# Designing a nanobody against the cysteine protease Prp

Our target is the ribosomal processing cysteine protease Prp from Eubacteriales.

Target sequence: MTRAVLFEDAAGRITGVSVKGHSGYAEEGSDIVCAGISTLLITIDQALCSLVGLSPIEHGGEDGFAEVLLPPGITDKQMAQAQLLFGALRIGFSAIAEQYPAYFRLTTRKVH

Starting nanobody, numbered sequentially along the chain: EVQLVESGGGLVQAGGSLRLSCVASGITLSSRSLAWYRQPPGNERDWVATIKNSNTNYADSVKGRFTVSRDNAKNTLYLQMNSLEPEDTATYYCWDSRSEIWGQGTLVTVSS

This is the structural model for those sequences.
């Protein structure tokens, strides 16, 4: 099972995402659940850089772990743009979790 | 060991130019998201510029005056600062998003 967690600050803004585990839907290279999750995560990470101008904090990328966090000292405009991108990520992840509940789960966690 | 070392700071008159360098060791700068931040006296660190691959982004306050660039052969990040103003006075830091390592900073003072 793959588990995604959206991190939320006190103001209800999404500040990052982590993804852990393997879906177990199929073997590597044939796992459409894993492929869908990875594509969304990579797209949002790259969009935060190329469209918003951020340097996201990137952890993992191996052993079924990846994490993307907002960097320090971002502007109000960048925060608003990041919320739109994370909103799109939430929509995509929610759709995968609804269709493949045995293989993918999405939750939200408050962070400081 | 990952290390970032800034240099090129100093005293410059308003309207002048300065080029900052950030030399990296322990990491290869190519393909990384890198940023310049600045900390005015008595204030928080503010984002200045980001580079990832060929994409560059700038804070509105420096757009058109500052240019971030990278020399992969020298493993060095640059910030070219033109048309400097007294409000550009700050300690400038380079930052690597993956390691979350800061340099020690280089002081830029712009006199009127």
């Amino acid at each position: 099972m793959t588990r995604a967690v959206l991190f939320e600050d006190a103001a209800g803004r999404i500040t990052g995402v982590s993804v852990k585990g393997h879906s177990g839907y199929a073997e590597e290279g044939s796992d459409i659940v894993c492929a869908g999750i990875s594509t969304l995560l990579i797209t949002i990470d790259q969009a935060l850089c190329s469209l918003v101008g951020l340097s996201p904090i990137e952890h993992g990328g191996e052993d079924g772990f990846a994490e993307v966090l907002l960097p320090p000292g971002i502007t109000d405009k960048q925060m608003a743009q990041a919320q739109l991108l994370f909103g799109a990520l939430r929509i995509g992840f929610s759709a995968i979790a609804e269709q493949y509940p045995a293989y993918f789960r999405l939750t939200t966690r408050k962070v400081h | 060991e990952v290390q970032l070392v800034e240099s090129g700071g100093g005293l410059v008159q308003a309207g002048g130019s300065l080029r900052l360098s950030c030399v990296a060791s322990g990491i290869t700068l190519s393909s990384r998201s890198l940023a310049w931040y600045r900390q005015p006296p008595g204030n928080e660190r503010d984002w200045v510029a980001t580079i990832k691959n060929s994409n560059t982004n700038y804070a509105d306050s420096v757009k058109g005056r500052f240019t971030v660039s990278r020399d992969n052969a020298k493993n060095t990040l640059y910030l070219q600062m033109n048309s400097l103003e007294p409000e550009d006075t700050a300690t400038y830091y380079c930052w690597d998003s993956r390691s979350e390592i800061w340099g020690q900073g280089t002081l830029v003072t712009v006199s009127s």

Everything we say about binding comes from computed structures and outcomes, not from measurements.

## T50L, R98N and E100F

Our first variant, T50L with R98N and E100F, is predicted to bind more loosely than the starting design. Originally, binder T50 in CDR2 hydrogen-bonds to the target's G53 backbone, while in CDR3, E100 hydrogen-bonds to target H59 and R98 only grazes the surface. Leucine and phenylalanine cannot make those bonds, which may matter, but the variant has no reliable pose to inspect.

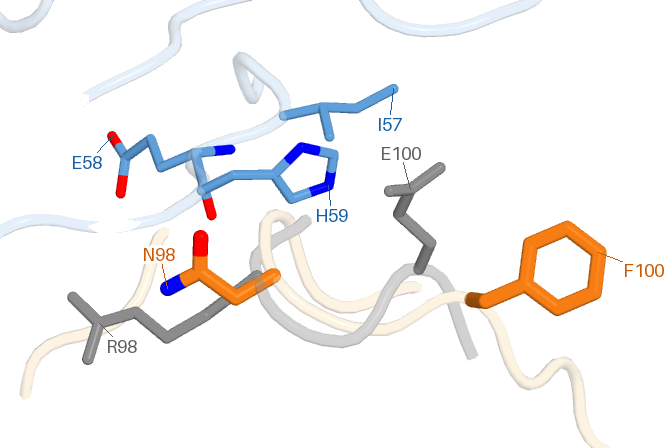
E100F and R98N, overlaid on the earlier pose near target I57, E58 and H59, with old side chains gray, new ones orange and target residues blue. Only one of the repeated predictions is pictured each time, with dashes for its possible hydrogen bonds; a bond that most other predictions lack is treated as absent in the text.

## K52R, N53Y and N55R

With K52R, N53Y and N55R, all in CDR2, the modelled complex seems more loosely bound. Binder K52 forms salt bridges with target D45 and E58, whereas the two asparagines contribute little contact. Arginine keeps the charge, but all three side chains grow, perhaps crowding the loop. The new placement is uncertain.

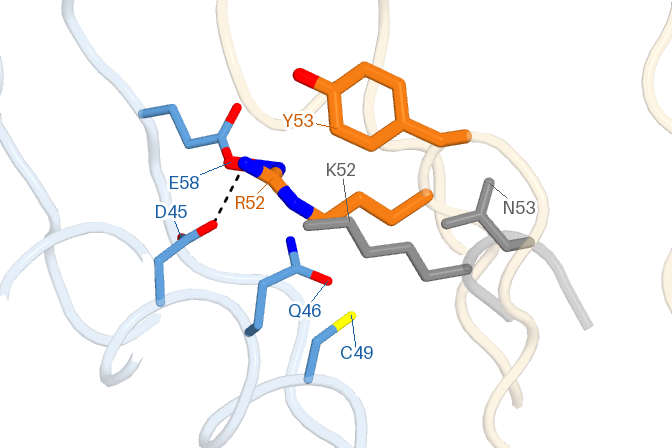
K52R and N53Y beside target D45, Q46, C49 and E58.

## S33G, N55T and S97N

What happens with S33G, N55T and S97N is that predicted binding goes up sharply. In CDR1, binder G33 makes a backbone hydrogen bond to target S55, where serine simply packed. Binder N97 keeps serine's bond to the target's P56 backbone and adds bonds to E58, including a backbone-to-backbone link. Binder T55 stays peripheral.

The added polar contacts plausibly explain the gain, though we cannot divide the credit. All three replacements enter the running best.

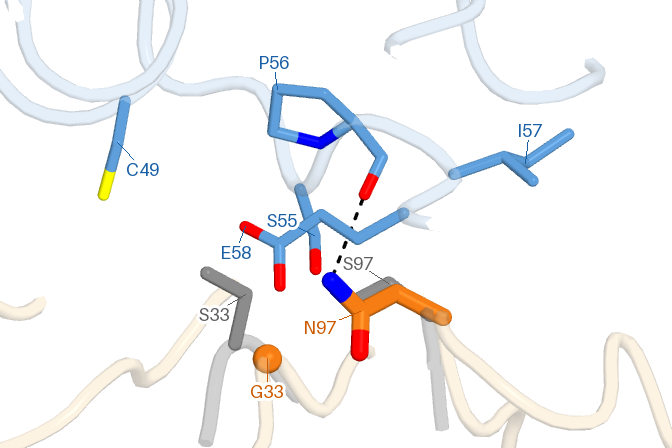
S97N and S33G with target C49 and S55 through E58.

## N97S and E100Q

When N97S and E100Q are introduced into the running best, predicted binding declines steeply. Binder position 97 returns to serine, which did not bond to target E58 before, and position 100 loses its charge beside target H59. Either could hurt, and no trustworthy pose emerges to tell us which.

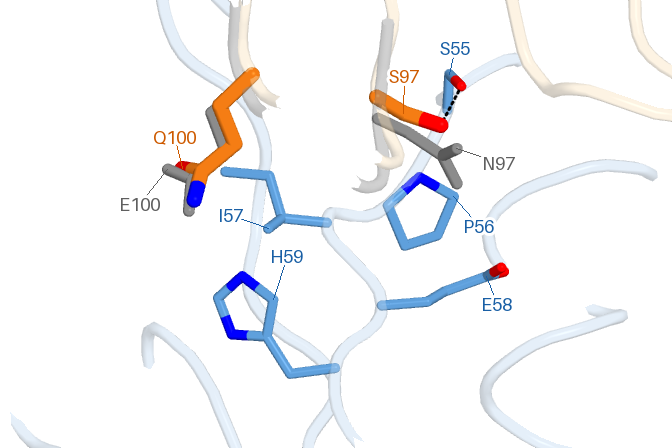
N97S and E100Q along target residues S55 to H59.

## N57I and W95M

The N57I and W95M variant is likely a far looser binder than the running best, by prediction. Binder N57 hydrogen-bonds to the target's C49 backbone, and binder W95, in CDR3, lies against target I57, P71 and P72. Methionine is hydrophobic, but lacks the broad ring that suits prolines. That may contribute, although the new contacts are unresolved.

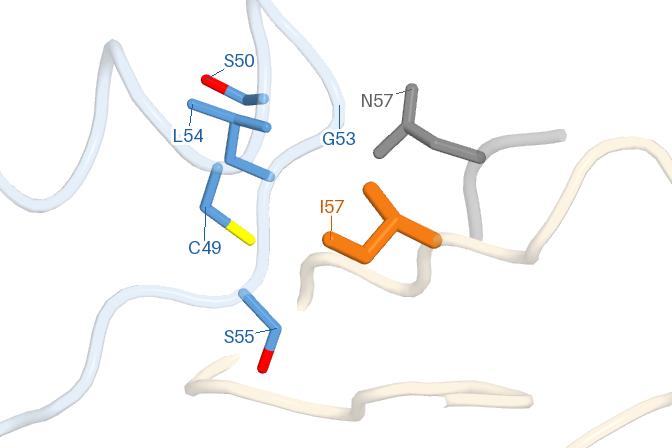
N57I near target C49, S50, G53, L54 and S55.

## L34K, W95R and R98Q

With L34K, W95R and R98Q, the predicted complex seems much more loosely bound and has no dependable pose. Binder L34 only brushes target S55, but R98 now has a salt bridge to target E58, which glutamine cannot keep. Arginine at binder position 95 also brings charge to a nonpolar patch, a likely penalty.

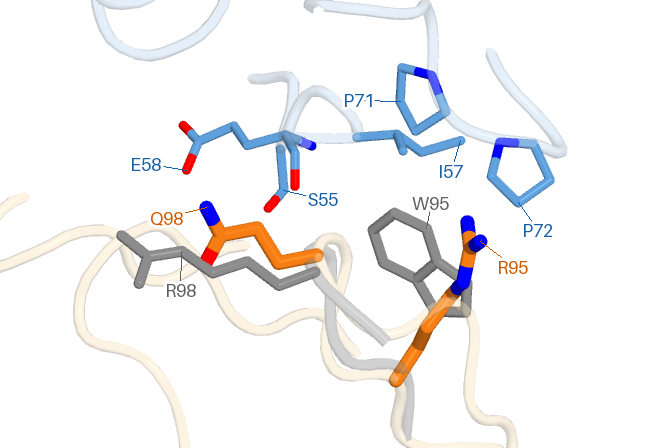
W95R and R98Q overlaid on the earlier pose, with target S55, I57, E58, P71 and P72.

## T50N and W95L

Under T50N and W95L, predicted binding goes down a long way. Asparagine could still hydrogen-bond to target G53, but with a different reach from threonine, and leucine offers the target's prolines less surface than tryptophan. The model cannot settle on a placement, so both explanations remain inferences.

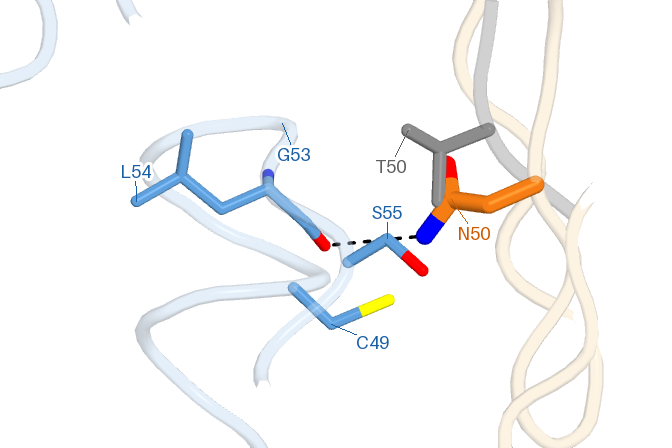
T50N beside target C49, G53, L54 and S55.

## R98K and E100L

When R98K and E100L go in, computed binding declines heavily. Lysine preserves the charge facing target E58. Leucine might pack against target I57 as glutamate does, but cannot bond to H59. That loss is a plausible cause, with no firm pose to check it against.

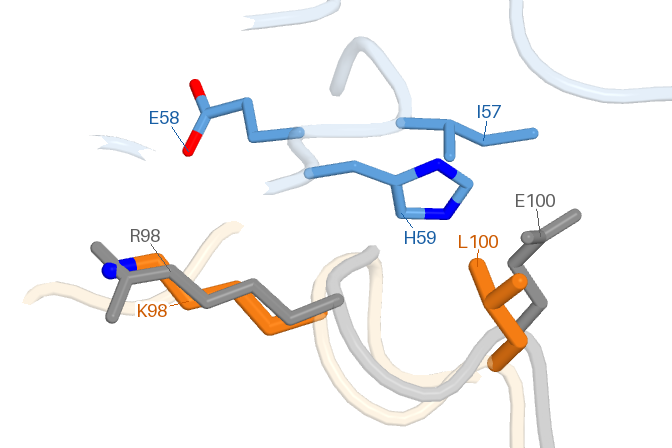
E100L and R98K next to target I57, E58 and H59.

## T55S and N57L

For T55S with N57L, the prediction is a far looser binder. Binder position 55 remains marginal. Binder L57 gives up asparagine's bond to the target's C49 backbone and rests against S50 and G53, while framework W47 gains a bond to the target's G53 backbone. These modest changes don't explain so large a drop.

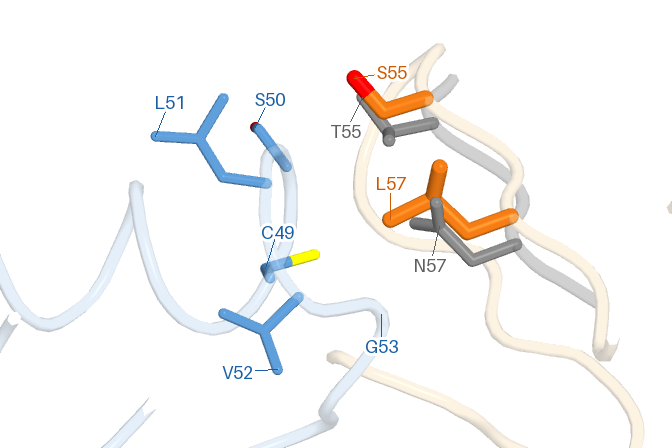
N57L and T55S along target residues C49 to G53.

## T50P and E100D

With T50P and E100D, the complex seems far more loosely bound in the model, and its arrangement is unclear. Proline removes the hydroxyl available to target G53 and constrains the binder's backbone. Aspartate keeps glutamate's charge but may be too short to reach target H59.

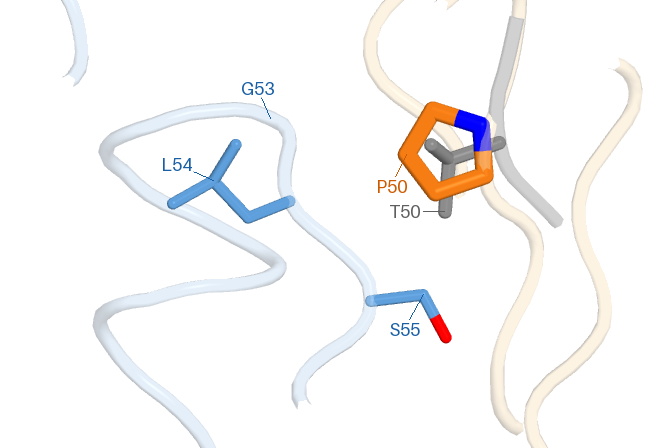
T50P facing target G53, L54 and S55.

## G33R, T55L and N97E

What G33R, T55L and N97E do to predicted binding is send it sharply down. We get no credible pose, but arginine may crowd binder G33's close approach to target S55, and binder E97 may repel target E58. Leucine replaces a threonine that hardly meets the target.

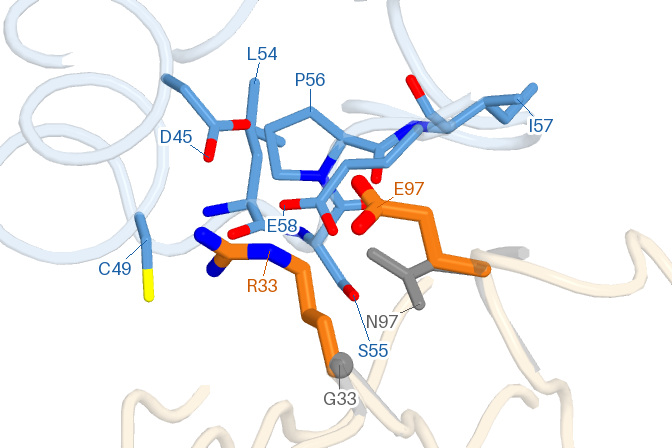
N97E and G33R overlaid on the earlier pose, with target D45, C49 and L54 through E58.

## S54D and N57A

When S54D and N57A are introduced, predicted binding improves. Binder position 54 has no persistent contact before or after. Binder A57 loses the bond to target C49 but still touches G53, and binder T50 and T55 now pack against target G53 and C49, respectively.

So that hydrogen bond is dispensable here. Perhaps the small alanine lets CDR2 settle closer, though aspartate may also contribute. We carry both forward.

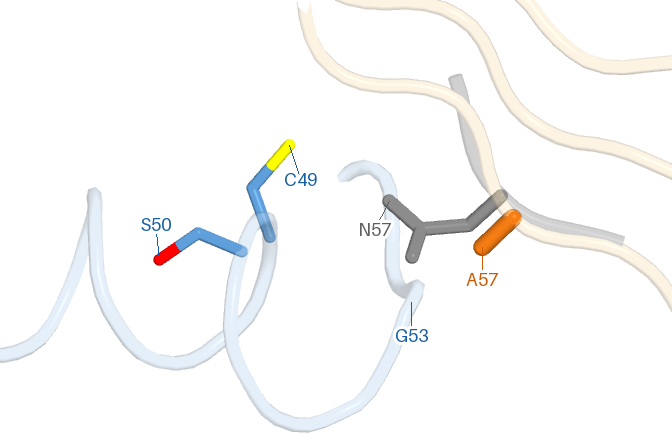
N57A with target C49, S50 and G53.

## K52V, A57P and N97H

The K52V, A57P and N97H variant is expected to bind far more loosely than the running best. Valine cannot form the binder's salt bridges at position 52, proline may distort CDR2, and histidine may not fit where asparagine meets target P56 and E58. The pose is too uncertain to separate these possibilities.

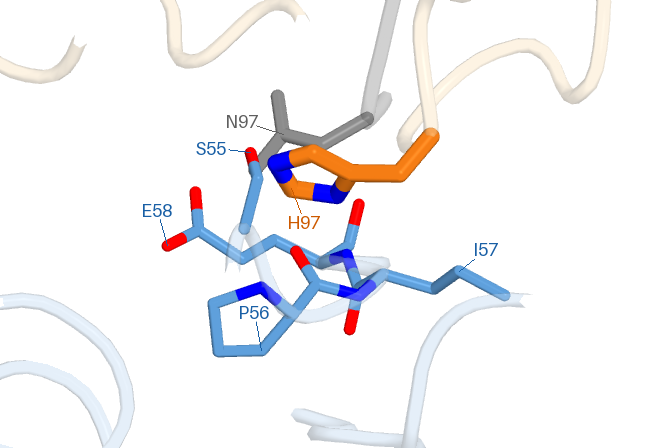
N97H overlaid on the earlier pose, beside target S55 through E58.

## G33A and E100D

With G33A and E100D, the computed complex seems much more loosely bound. These are small changes, yet no convincing pose remains. An added methyl may disturb the binder's backbone bond to target S55, and the shorter acid may again fall short of target H59.

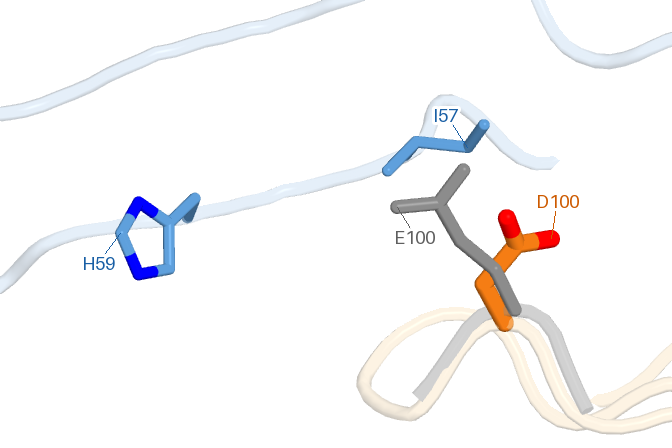
E100D near target I57 and H59.

## L34Q and I51F

What happens with L34Q and I51F is that predicted binding goes up. Binder Q34 makes a backbone hydrogen bond to target S55, which leucine only skimmed, and binder F51 comes lightly into contact with the same serine. Binder K52 gains packing against target S55 and P56, and W47 recovers its original backbone bond with target G73.

This suggests a subtle reseating of the binder. Both replacements join the running best.

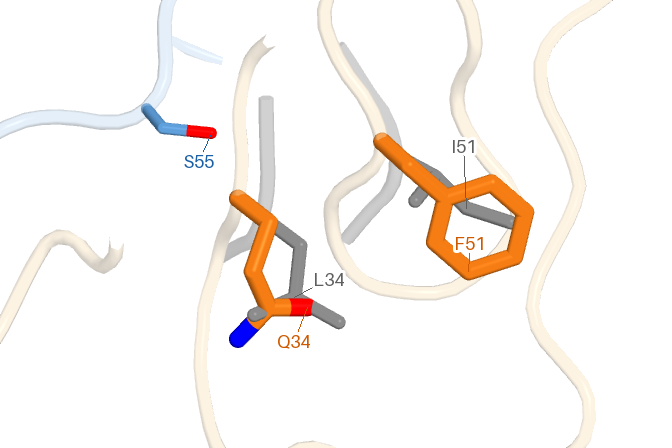
L34Q and I51F around target S55.

## Q34I and K52R

When Q34I and K52R enter the running best, predicted binding declines. Binder I34 loses the bond to target S55, although G33 picks one up. Binder R52 keeps the salt bridge to target E58 and engages D45, but no longer packs on S55 and P56.

Elsewhere, binder T50 loses packing against target G53 and L54, and R98 trades its E58 salt bridge for a bond to the target's G60 backbone. Apparently the new bonds don't repay these losses.

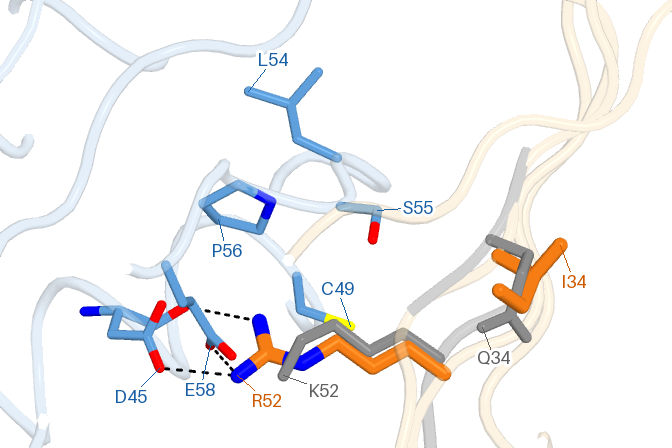
K52R and Q34I with target D45, C49, L54, S55, P56 and E58.

## T28I and S99T

For T28I with S99T, the prediction is a binder about on par with the running best. Neither binder position makes lasting contact with the target, before or after, which fits that result. We keep neither replacement.

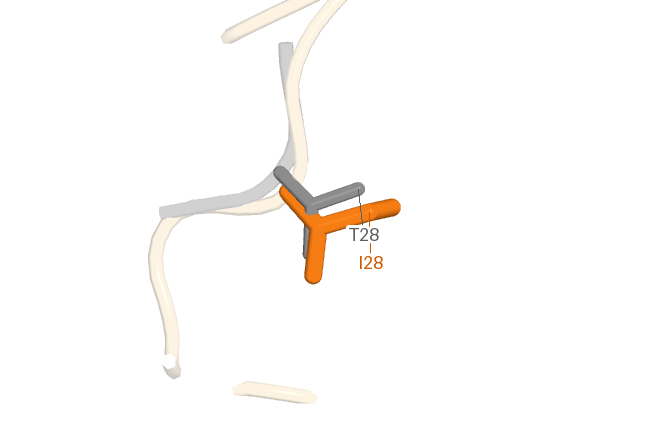
T28I, with no target residue close enough to be drawn.

## What this target wants from a binder

The best design overall carries S33G, L34Q, I51F, S54D, N55T, N57A and S97N. It has a confidently modelled interface and is predicted to bind far more tightly than the start.

Final sequence: EVQLVESGGGLVQAGGSLRLSCVASGITLSSRGQAWYRQPPGNERDWVATFKNDTTAYADSVKGRFTVSRDNAKNTLYLQMNSLEPEDTATYYCWDNRSEIWGQGTLVTVSS

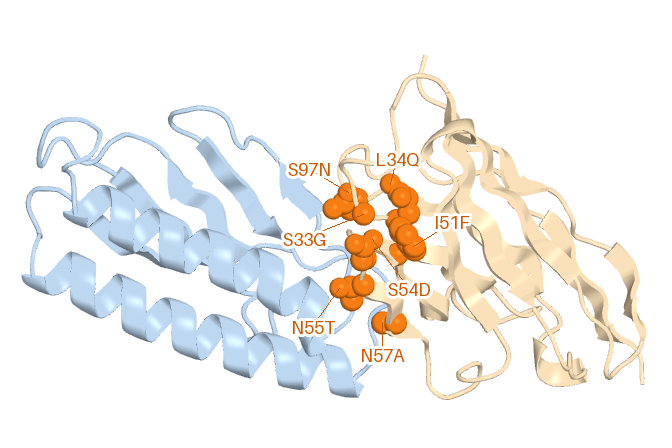
The final complex, with the target pale blue, the binder pale orange and side chains that differ from the start as orange spheres.

The predictions favor a binder that follows the target's G53 to H59 stretch with well-placed polar groups. Binder T50 bonds to target G53, the backbone of binder Q34 to S55, and binder N97 to P56 and E58. Positively charged K52 and R98 on the binder meet target E58, while the long acid at binder position 100 reaches target H59.

They also favor an aromatic surface against the target's loop from P71 to G73. Binder W95 covers the prolines, supported by framework Y37, W47 and W102. Small residues appear to suit binder positions 33 and 57.

Since replacements always came in groups, the warnings are tentative. The predictions argue against bulk at binder positions 33 and 57, giving up T50, W95 or N97, and shortening or neutralizing E100. Even swaps that preserve charge, such as K52R, appear only in variants predicted to bind more weakly, so side-chain shape seems to matter alongside charge.